Target, the twitching motility protein PilT from Brevundimonas (possibly a single domain of it): MRLLLDTHVFIWAMGQVERLPDYVSDAIGDPDNEVWLSAASIYEIEYKRERDPLLRRLPGDLIPAADALPAEWLPINPRHALTAARLDRVHKDPWDRLIAAQAMVEGLIVVSVDPAMKAFGMETLW

Starting antibody, heavy and light variable domains, each numbered sequentially along its own chain: VH: EVQLVQSGAEVKKPGESLKISCKGSGYTSPIATIHWVRQAPGQRLEWMGSIPTVTSITAYNQKFKDRFVFSLDTSVSTAYLQISSLKAEDTAVYYCARYVSPSSVYWGQGTTVTVSS VL: DIQMTQSPSSVSASVGDRVTITCSASQGIDDSLNWYQQKPGKAPKLLIYHTTSLKSGVPSRFSGSGSGTDFTLTISSLQPEDFATYYCQYLELLSSTFGGGTKLEIK

Computed backbone of the complex, before any changes:
């Protein structure tokens, strides 16, 4: 599988695996799978951190901490941004829209509990 | 079958150190967190902290941040709890637990530590 | 930090009784709350996860409920093997808290 973690799944994989179903944690750890982390998730976490006591528990430098995960970074390009802007306006969260757009453009399965990802017509793992 | 086997009971004097091992087997996912839990005689369970098996994001309960060190050796699937400068109040049973998912948690049998003069 | 307060600290009951144990959080929390059973000399055993979900192999007489700050473990018809101490546990990002425990004694 070619997987893109949403921000919640990324956070849980780093520090609260008790939130991941067995089949999700197995998929992330399977060396036959491609696992991607969105650059949008870094922006979302850093933007929200000072107002969210739980996010403040995460390391101050997320990039080295996340590099230990069996995953690779997916940068945001202009096609991702354009696609995100044109998504159906059912979901307004700009970071989730970017993640959904990246998955559409790159042909990735989104790992997310959020029903809004299915509402965009995304293939999801959850 | 997932199993966690902890090292044997320890009898120590104040000021000494010890290292408890927690060896795991029978699991397929590398994504997990090892939790350490203490229980003094007749007392409640106390969460000491956790160490993710993949990342270096170790968390300690503030009560245990000074003399207690968690570590992993992934080559032998073993988690360690090191306690330095032992005190009589460290007398307890120490558990490791491997958390994989909401429904999948596996406990070691516990390691009894007795610290007496 | 979030504190979990369990009550009662102990309870005596007869076989067949309905027993209710509560766990209160110091502030509103999500549903990442577990219930454990611990028998003397044994490691804790998971009964309920995510507030209401029954662990596979746990008898259906056990149930969990609650939200916000107040959470409940219920044993609908107490059996002799249910003599134990019960703990709630809240799990959060890079942290966890156990309740003080409830010792259940069979009359």
């Amino acid at each position: 599988m070619r997987l893109l973690l949403d921000t919640h799944v990324f956070i849980w994989a780093m520090g609260q695996v008790e939130r991941l179903p067995d089949y999700v944690s197995d998929a992330i750890g399977d060396p036959d799978n491609e696992v991607w982390l969105s650059a949008a998730s870094i922006y979302e976490i850093e933007y929200k951190r000072e107002r969210d006591p739980l996010l403040r528990r995460l390391p101050g430098d997320l990039i080295p901490a996340a590099d230990a995960l069996p995953a690779e970074w997916l940068p945001i390009n202009p096609r991702h941004a354009l696609t995100a802007a044109r998504l159906d306006r059912v979901h307004k969260d700009p970071w989730d829209r970017l993640i959904a757009a990246q998955a559409m453009v790159e042909g990735l399965i989104v790992v997310s509990v959020d029903p809004a990802m299915k509402a965009f017509g995304m293939e999801t793992l959850w | 079958e997932v199993q966690l086997v902890q090292s044997g009971a320890e009898v120590k004097k104040p000021g000494e150190s010890l290292k408890i091992s927690c060896k795991g087997s029978g699991y397929t996912s590398p994504i997990a967190t090892i939790h350490w839990v203490r229980q003094a005689p007749g007392q409640r369970l106390e969460w000491m902290g956790s160490i993710p098996t993949v990342t270096s994001i170790t968390a300690y309960n503030q009560k245990f941040k000074d003399r207690f060190v968690f570590s992993l050796d992934t080559s032998v699937s073993t988690a360690y709890l090191q306690i330095s400068s032992l005190k009589a109040e460290d007398t307890a049973v120490y558990y490791c637990a491997r958390y994989v998912s909401p429904s999948s948690v596996y406990w070691g049998q516990g390691t009894t530590v007795t610290v007496s003069s | 930090d979030i504190q979990m307060t369990q009550s009662p600290s102990s309870v005596s009951a007869s076989v067949g009784d309905r027993v209710t144990i509560t766990c209160s959080a110091s502030q509103g929390i999500d549903d990442s709350l577990n219930w454990y059973q611990q028998k003397p000399g044994k490691a804790p055993k998971l009964l309920i996860y995510h507030t209401t979900s029954l662990k596979s192999g746990v008898p259906s007489r056990f149930s969990g409920s609650g939200s916000g700050t107040d959470f409940t473990l219920t044993i609908s018809s107490l059996q002799p093997e249910d003599f134990a101490t019960y703990y709630c546990q809240y799990l959060e990002l890079l942290s966890s808290t156990f309740g003080g425990g409830t010792k259940l004694e069979i009359k």

Every structure and every verdict on binding below was computed from a modelled interface; nothing was measured.

## Candidate 1: heavy Y99A

The first swap replaced the tyrosine at heavy position 99, in CDR-H3, with alanine. Y99 made only slight contact with target V17 and E18, despite its large aromatic ring.

If Y99A went ahead, the starting design was predicted to be outperformed as a binder of the target. The swap was carried forward, and the Y99A design became the reference.

In the new model, A99 rested against target E18. Heavy V54 also gained contact with target A68, while light L94 lost a backbone hydrogen bond with target G15. A likely reason is that a small side chain fitted this spot better than a bulky ring that was doing little there.

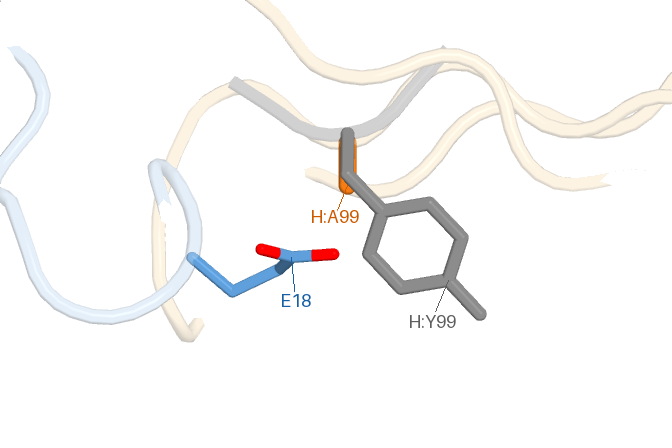
Close-up of heavy Y99A beside target E18, with the old side chain in gray, the new one in orange and the target residue in blue. These views use one predicted model apiece and draw its polar contacts as dashes; the description keeps to bonds found in a majority of the models.

## Candidate 2: heavy S104D with light L93I

Two swaps came together. Heavy S104, in CDR-H3, hydrogen-bonded to target D22. Light L93, in CDR-L3, lay against target I11, G15 and L58, and its backbone hydrogen-bonded to target Q16 and R57.

In the S104D and L93I variant, the binder's hold on the target was predicted to be far weaker. The reference stayed as it was.

Heavy D104 now sat near target D22, which carries the same negative charge. Light I93 kept I11 and the backbone bond to R57, but lost its contacts with G15 and L58 and the bond to Q16. Repulsion between the two aspartates probably contributed, though the pair cannot show how much each swap cost.

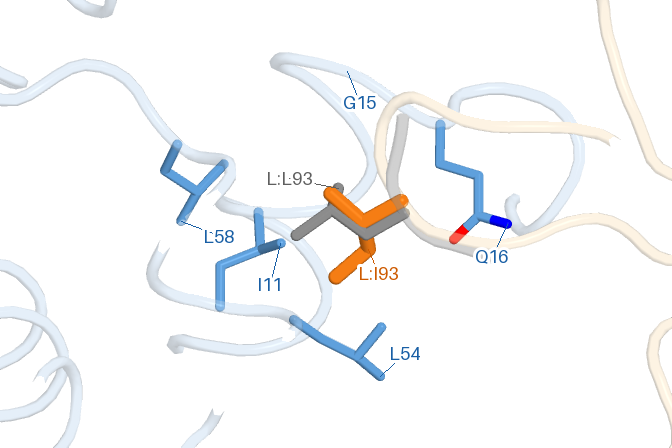
Close-up of light L93I with target I11, G15, Q16, L54 and L58.

## Candidate 3: heavy I31F

Heavy I31, in CDR-H1, touched target V17 and I28, both nonpolar. The swap put a larger, aromatic phenylalanine in its place.

The binder bearing I31F was predicted to engage the target more tightly than the reference did. It became the new reference.

F31 kept V17 and I28 and added target S25, L69 and P70. Elsewhere, heavy S104 lost its hydrogen bond to target D22, and heavy T55 its contact with target A65. The likely gain was the broader nonpolar surface covered by the ring, which seems to have outweighed those losses.

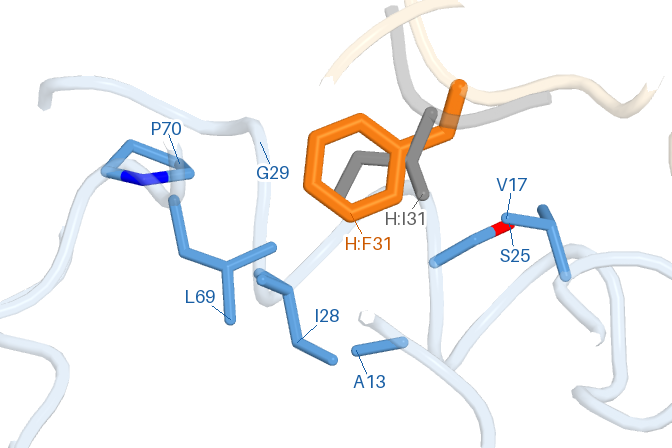
Close-up of heavy I31F with target A13, V17, S25, I28, G29, L69 and P70.

## Candidate 4: heavy T33F

Heavy T33, also in CDR-H1, hydrogen-bonded to target E18. Here too the swap brought in phenylalanine.

The target was predicted to associate far less readily with the T33F variant than with the reference, which was kept.

F33 lay against target M14, G15, Q16 and V17, but the hydrogen bond to E18 was gone. Heavy T55 lost its contacts with M14, including a hydrogen bond to that residue's backbone. Phenylalanine's side chain cannot hydrogen-bond as threonine's does, so the unsatisfied E18 probably mattered more than the added nonpolar contact.

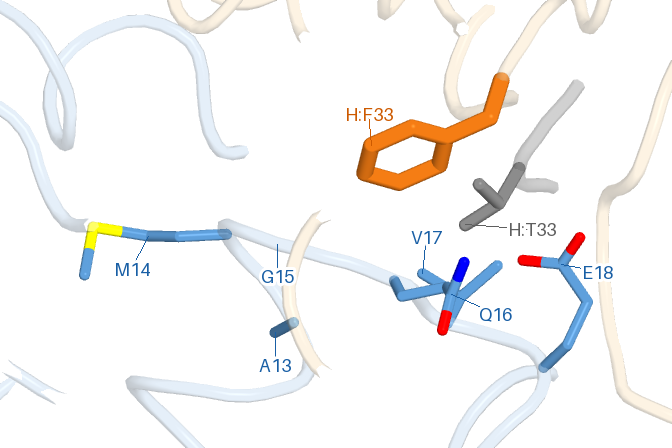
Close-up of heavy T33F with target A13, M14, G15, Q16, V17 and E18.

## Candidate 5: heavy I57F with light L93I

Heavy I57, in CDR-H2, lay against target M14, P59 and A65. Its swap to phenylalanine was paired with L93I, seen before in other company. Light L93 still touched target I11, G15 and L58, with backbone bonds to Q16 and R57.

For binding to the target, I57F together with L93I was predicted to be detrimental, and the reference stood.

Heavy F57 kept P59 and gained L58, but lost M14 and A65. Light I93 touched I11 and L54 and kept only the backbone bond to R57. Around target R57, light D1 formed a salt bridge as light E92 lost its own. The bulkier ring may have suited the heavy-chain site poorly, but the pair leaves the blame undivided.

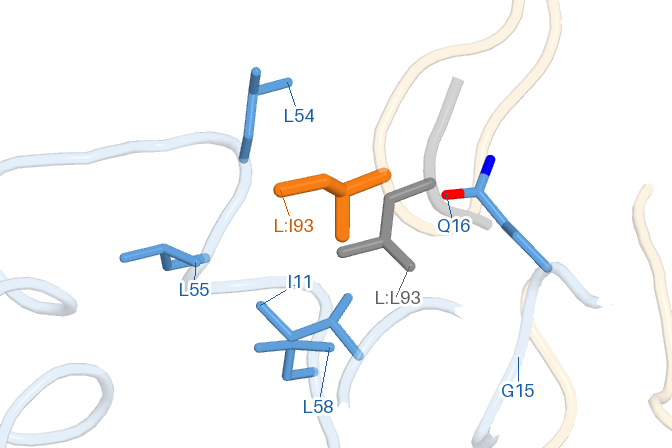
Close-up of light L93I with target I11, G15, Q16, L54, L55 and L58.

## Candidate 6: heavy P102M with light E92Q

Heavy P102, in CDR-H3, rested on target E18 and R19. Light E92, in CDR-L3, formed a salt bridge with target R57, touched L54 and made a backbone hydrogen bond to Q16.

If P102M and E92Q went ahead, the reference was predicted to be about matched as a binder of the target. It was not replaced.

M102 kept its contact with E18 and added a backbone-to-backbone hydrogen bond there, but left R19. Q92 kept only L54; being uncharged, glutamine could not form the salt bridge with R57. One change may have offset the other, so the pair does not show that either was harmless alone.

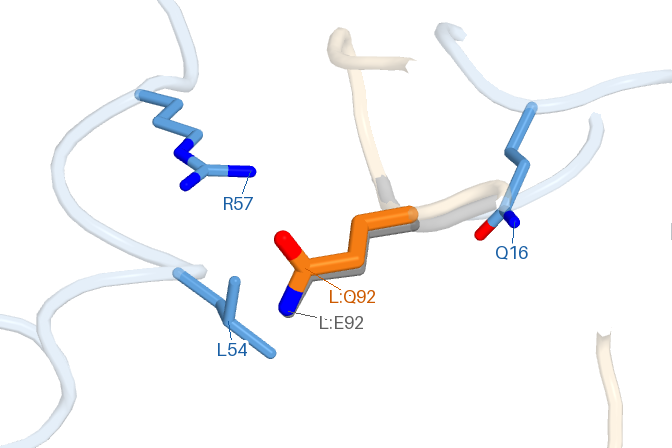
Close-up of light E92Q with target Q16, L54 and R57.

## Candidate 7: heavy A99S

This candidate returned to heavy position 99, where A99 rested against target E18. Serine is only slightly larger than alanine, but polar.

In the A99S variant, the binder's hold on the target was predicted to be weaker. The reference kept A99.

S99 stayed against E18 and gained a hydrogen bond to it. Meanwhile heavy T33 lost its own hydrogen bond to E18, and heavy P102 lost contact with target R19. The new polar contact may simply have come at the expense of the neighboring one.

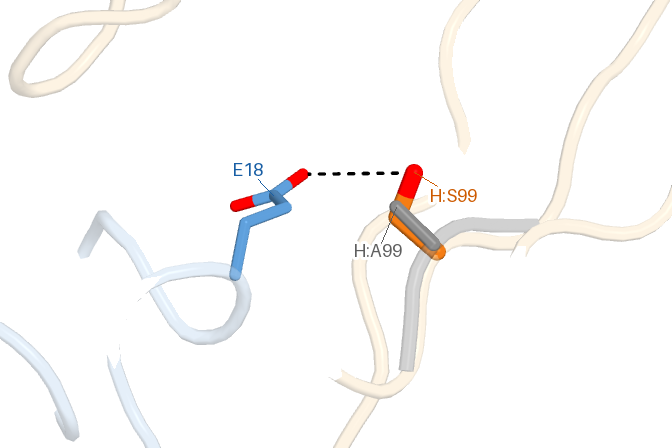
Close-up of heavy A99S beside target E18.

## Candidate 8: heavy A99V

Valine was tried at the same place, again starting from A99 against target E18. It is nonpolar like alanine, but bulkier.

The binder bearing A99V was predicted to engage the target far less tightly than the reference did, and it was not carried forward.

V99 still touched E18. The losses were nearby: the T33 hydrogen bond to E18, heavy P52's contact with target G15 and heavy I57's with A65. The extra bulk probably disturbed the surrounding fit, though these contacts hardly account for so large a drop.

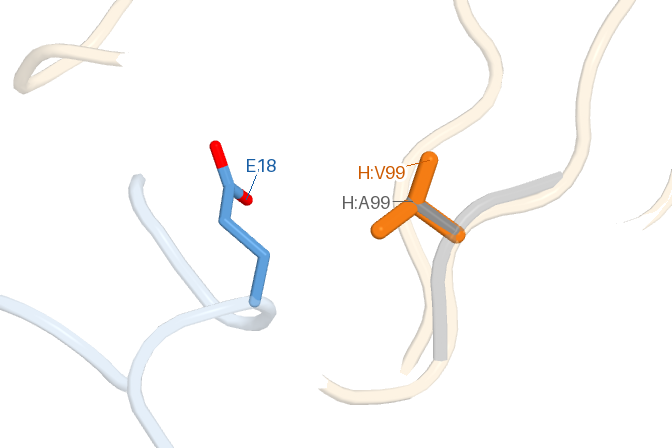
Close-up of heavy A99V beside target E18.

## Candidate 9: heavy T55S with light L91T

Heavy T55, in CDR-H2, hydrogen-bonded to the backbone of target M14 and lay against M14 and L69. Light L91, in CDR-L3, made only slight contact with target Q16 and E18.

The target was predicted to associate with the T55S and L91T variant about as readily as with the reference, which remained in place.

S55 kept both the hydrogen bond and the contact with M14, but lost L69. T91 was left with a faint touch on Q16. Serine retains threonine's hydroxyl group, which probably explains why the bond to M14 survived.

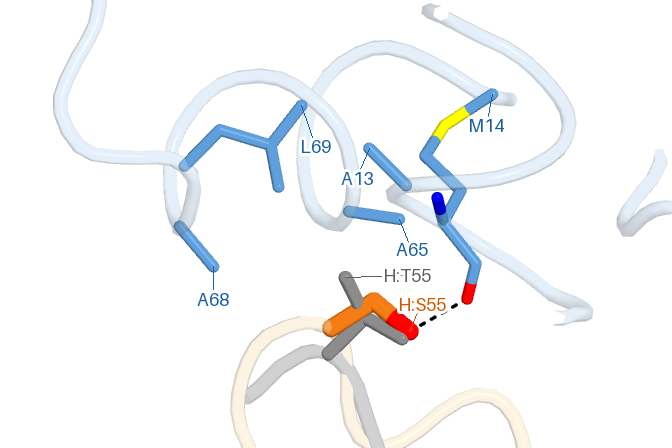
Close-up of heavy T55S with target A13, M14, A65, A68 and L69.

## Candidate 10: light L93F

Light L93 was swapped alone this time, for phenylalanine. The leucine touched target I11, G15 and L58, with backbone bonds to Q16 and R57.

For binding to the target, L93F was predicted to be roughly neutral. The reference kept its leucine.

F93 held I11 and L58 and gained L54, while losing G15 and the backbone bond to Q16. Both side chains are large and nonpolar, which probably let one stand in for the other.

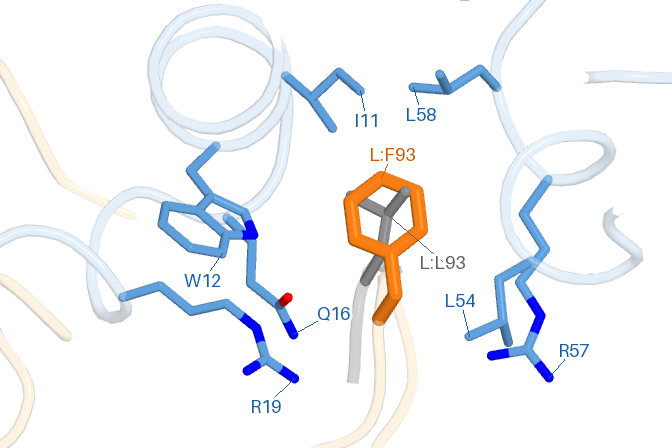
Close-up of light L93F with target I11, W12, Q16, R19, L54, R57 and L58.

## Candidate 11: heavy T55S with heavy S101F

T55S returned with a different partner. Heavy T55 was still bonded to the backbone of target M14 and resting on M14 and L69. Heavy S101, in CDR-H3, touched target D22 and hydrogen-bonded to it.

If T55S and S101F went ahead, the reference was predicted to remain the better binder by a wide margin.

The model did not settle on a trustworthy arrangement, so no new contacts could be read. T55S had been tolerated beside L91T, which casts suspicion on S101F: it put a bulky nonpolar ring where a small polar residue had met an acidic one. That remains an inference.

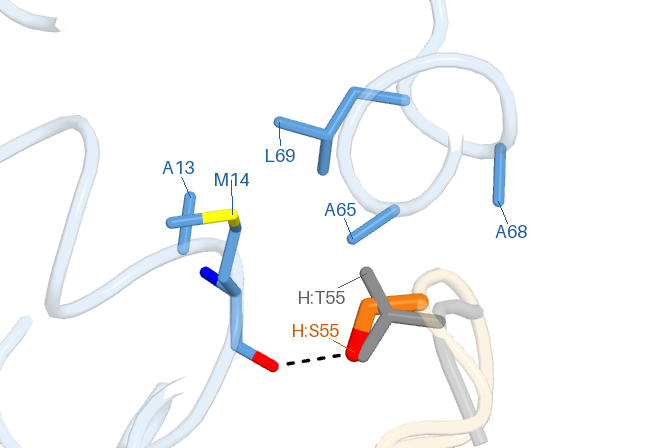
Close-up of heavy T55S with target A13, M14, A65, A68 and L69.

## Candidate 12: heavy T33S

Heavy T33, bonded to target E18, was swapped for serine, which is smaller but carries the same kind of hydroxyl group.

In the T33S variant, the binder's hold on the target was predicted to be about unchanged, so the reference stayed.

S33 kept the hydrogen bond to E18. Light L91 gained contact with E18, and heavy P52 lost G15. The preserved hydroxyl is the likely reason this swap was tolerated where phenylalanine was not.

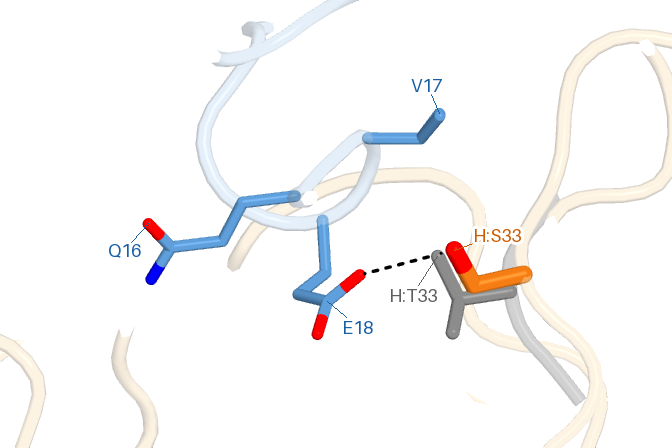
Close-up of heavy T33S with target Q16, V17 and E18.

## Candidate 13: heavy T33S with heavy V54A

T33S came back, now with a swap in CDR-H2. Heavy T33 was bonded to target E18, and heavy V54 lay against target A68 and L69.

The binder bearing T33S and V54A was predicted to engage the target less tightly than the reference did. Neither swap was kept.

A54 barely reached A68 and L69, and S33 no longer bonded to E18. Since T33S alone had made little difference, the smaller nonpolar surface of A54 was the likelier source of the loss.

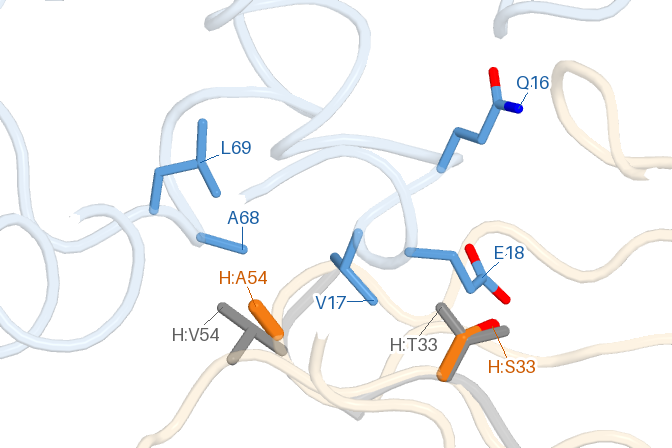
Close-up of heavy T33S and V54A with target Q16, V17, E18, A68 and L69.

## Candidate 14: light L94V

Light L94, in CDR-L3, lay against target G15, R57 and L58. Valine is also nonpolar, but shorter.

The target was predicted to associate far less readily with the L94V variant than with the reference, which was kept.

V94 touched only R57. Light D1 and S95 gained polar contacts with R57, while light L93 lost its backbone bond there. The shorter side chain probably could not cover G15 and L58 as leucine had.

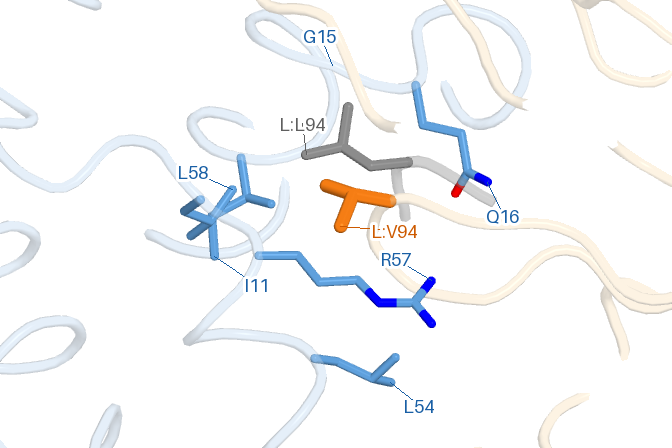
Close-up of light L94V with target I11, G15, Q16, L54, R57 and L58.

## Candidate 15: heavy V100K with heavy P102R

Both swaps placed a positive charge in CDR-H3. Heavy V100 only grazed target V17, E18, L20, D22 and S25. Heavy P102 rested on target E18 and R19.

For binding to the target, V100K together with P102R was predicted to be beneficial. The pair was carried forward as the new reference.

K100 formed salt bridges with target D22 and D26, and hydrogen bonds to S25 and to the backbone of D22. R102 formed a backbone-to-backbone hydrogen bond with E18, but sat near the like-charged R19. The attraction between K100 and the two aspartates probably helped most, though neither swap was tested alone.

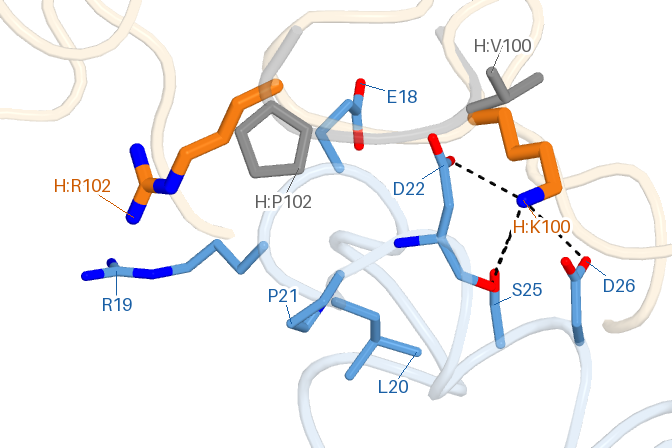
Close-up of heavy V100K and P102R with target E18, R19, L20, P21, D22, S25 and D26.

## Candidate 16: heavy F31Y with heavy I57R

Heavy F31 lay against target V17, S25, I28, G29, L69 and P70. Heavy I57 touched target M14 and P59. The swaps gave the first a hydroxyl group and the second a positive charge.

If F31Y and I57R went ahead, the reference was predicted to remain the better binder of the target.

Y31 kept only V17 and I28. The new arginine on the heavy chain gained a salt bridge with target D61 and kept P59, but lost M14. The lost nonpolar contact probably outweighed the added charge pair, with the two swaps' shares unresolved.

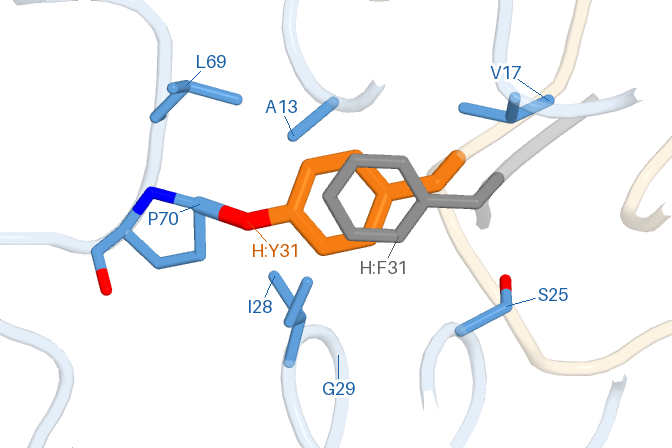
Close-up of heavy F31Y with target A13, V17, S25, I28, G29, L69 and P70.

## The final design

The overall best was the reference from candidate 15, carrying heavy Y99A, I31F, V100K and P102R. It was predicted to bind far better than the starting design.

Final heavy and light variable domains: VH: EVQLVQSGAEVKKPGESLKISCKGSGYTSPFATIHWVRQAPGQRLEWMGSIPTVTSITAYNQKFKDRFVFSLDTSVSTAYLQISSLKAEDTAVYYCARAKSRSSVYWGQGTTVTVSS VL: DIQMTQSPSSVSASVGDRVTITCSASQGIDDSLNWYQQKPGKAPKLLIYHTTSLKSGVPSRFSGSGSGTDFTLTISSLQPEDFATYYCQYLELLSSTFGGGTKLEIK

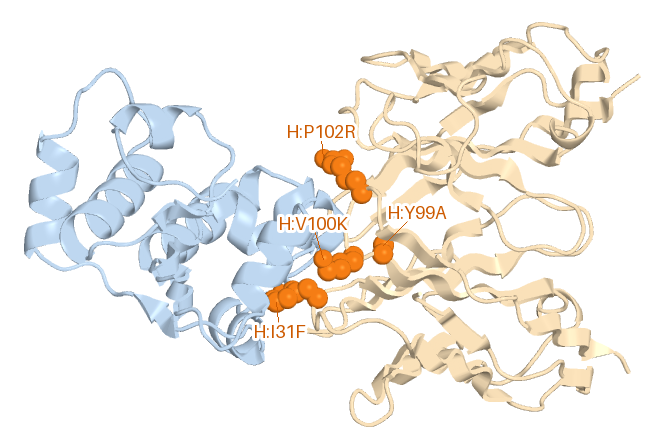
The whole final complex, with the target in pale blue, the binder in pale orange and the side chains that differ from the start as orange spheres.

## What this target wants from a binder

The predictions favor a nonpolar rim around a polar, charged center. On the heavy chain, position 31 favored phenylalanine over isoleucine against target V17, I28, L69 and P70; tyrosine appeared only in a losing pair. Valine at 54 and isoleucine at 57 suited the nearby nonpolar surface. Their replacements all fell in losing pairs, with the case against V54A the clearer one.

Heavy position 33 wants a small hydroxyl side chain facing target E18: threonine and serine fared alike, while phenylalanine was far worse. Position 55 seems similar, since serine kept the bond to M14 in a tolerated pair. Position 99 favored alanine over tyrosine, serine and valine, so both bulk and added polarity are best avoided there.

Near target D22 and D26, lysine at heavy 100 looks valuable, although its gain was shared with R102. Aspartate at 104 and phenylalanine at 101 are poor bets, each judged only within a pair.

On the light chain, leucine at 94 was clearly favored over valine. Position 93 accepted leucine or phenylalanine, while isoleucine appeared only in two losing pairs. Glutamate at 92 offers target R57 a charge partner, yet a pair that removed it came out about even, so its worth remains uncertain.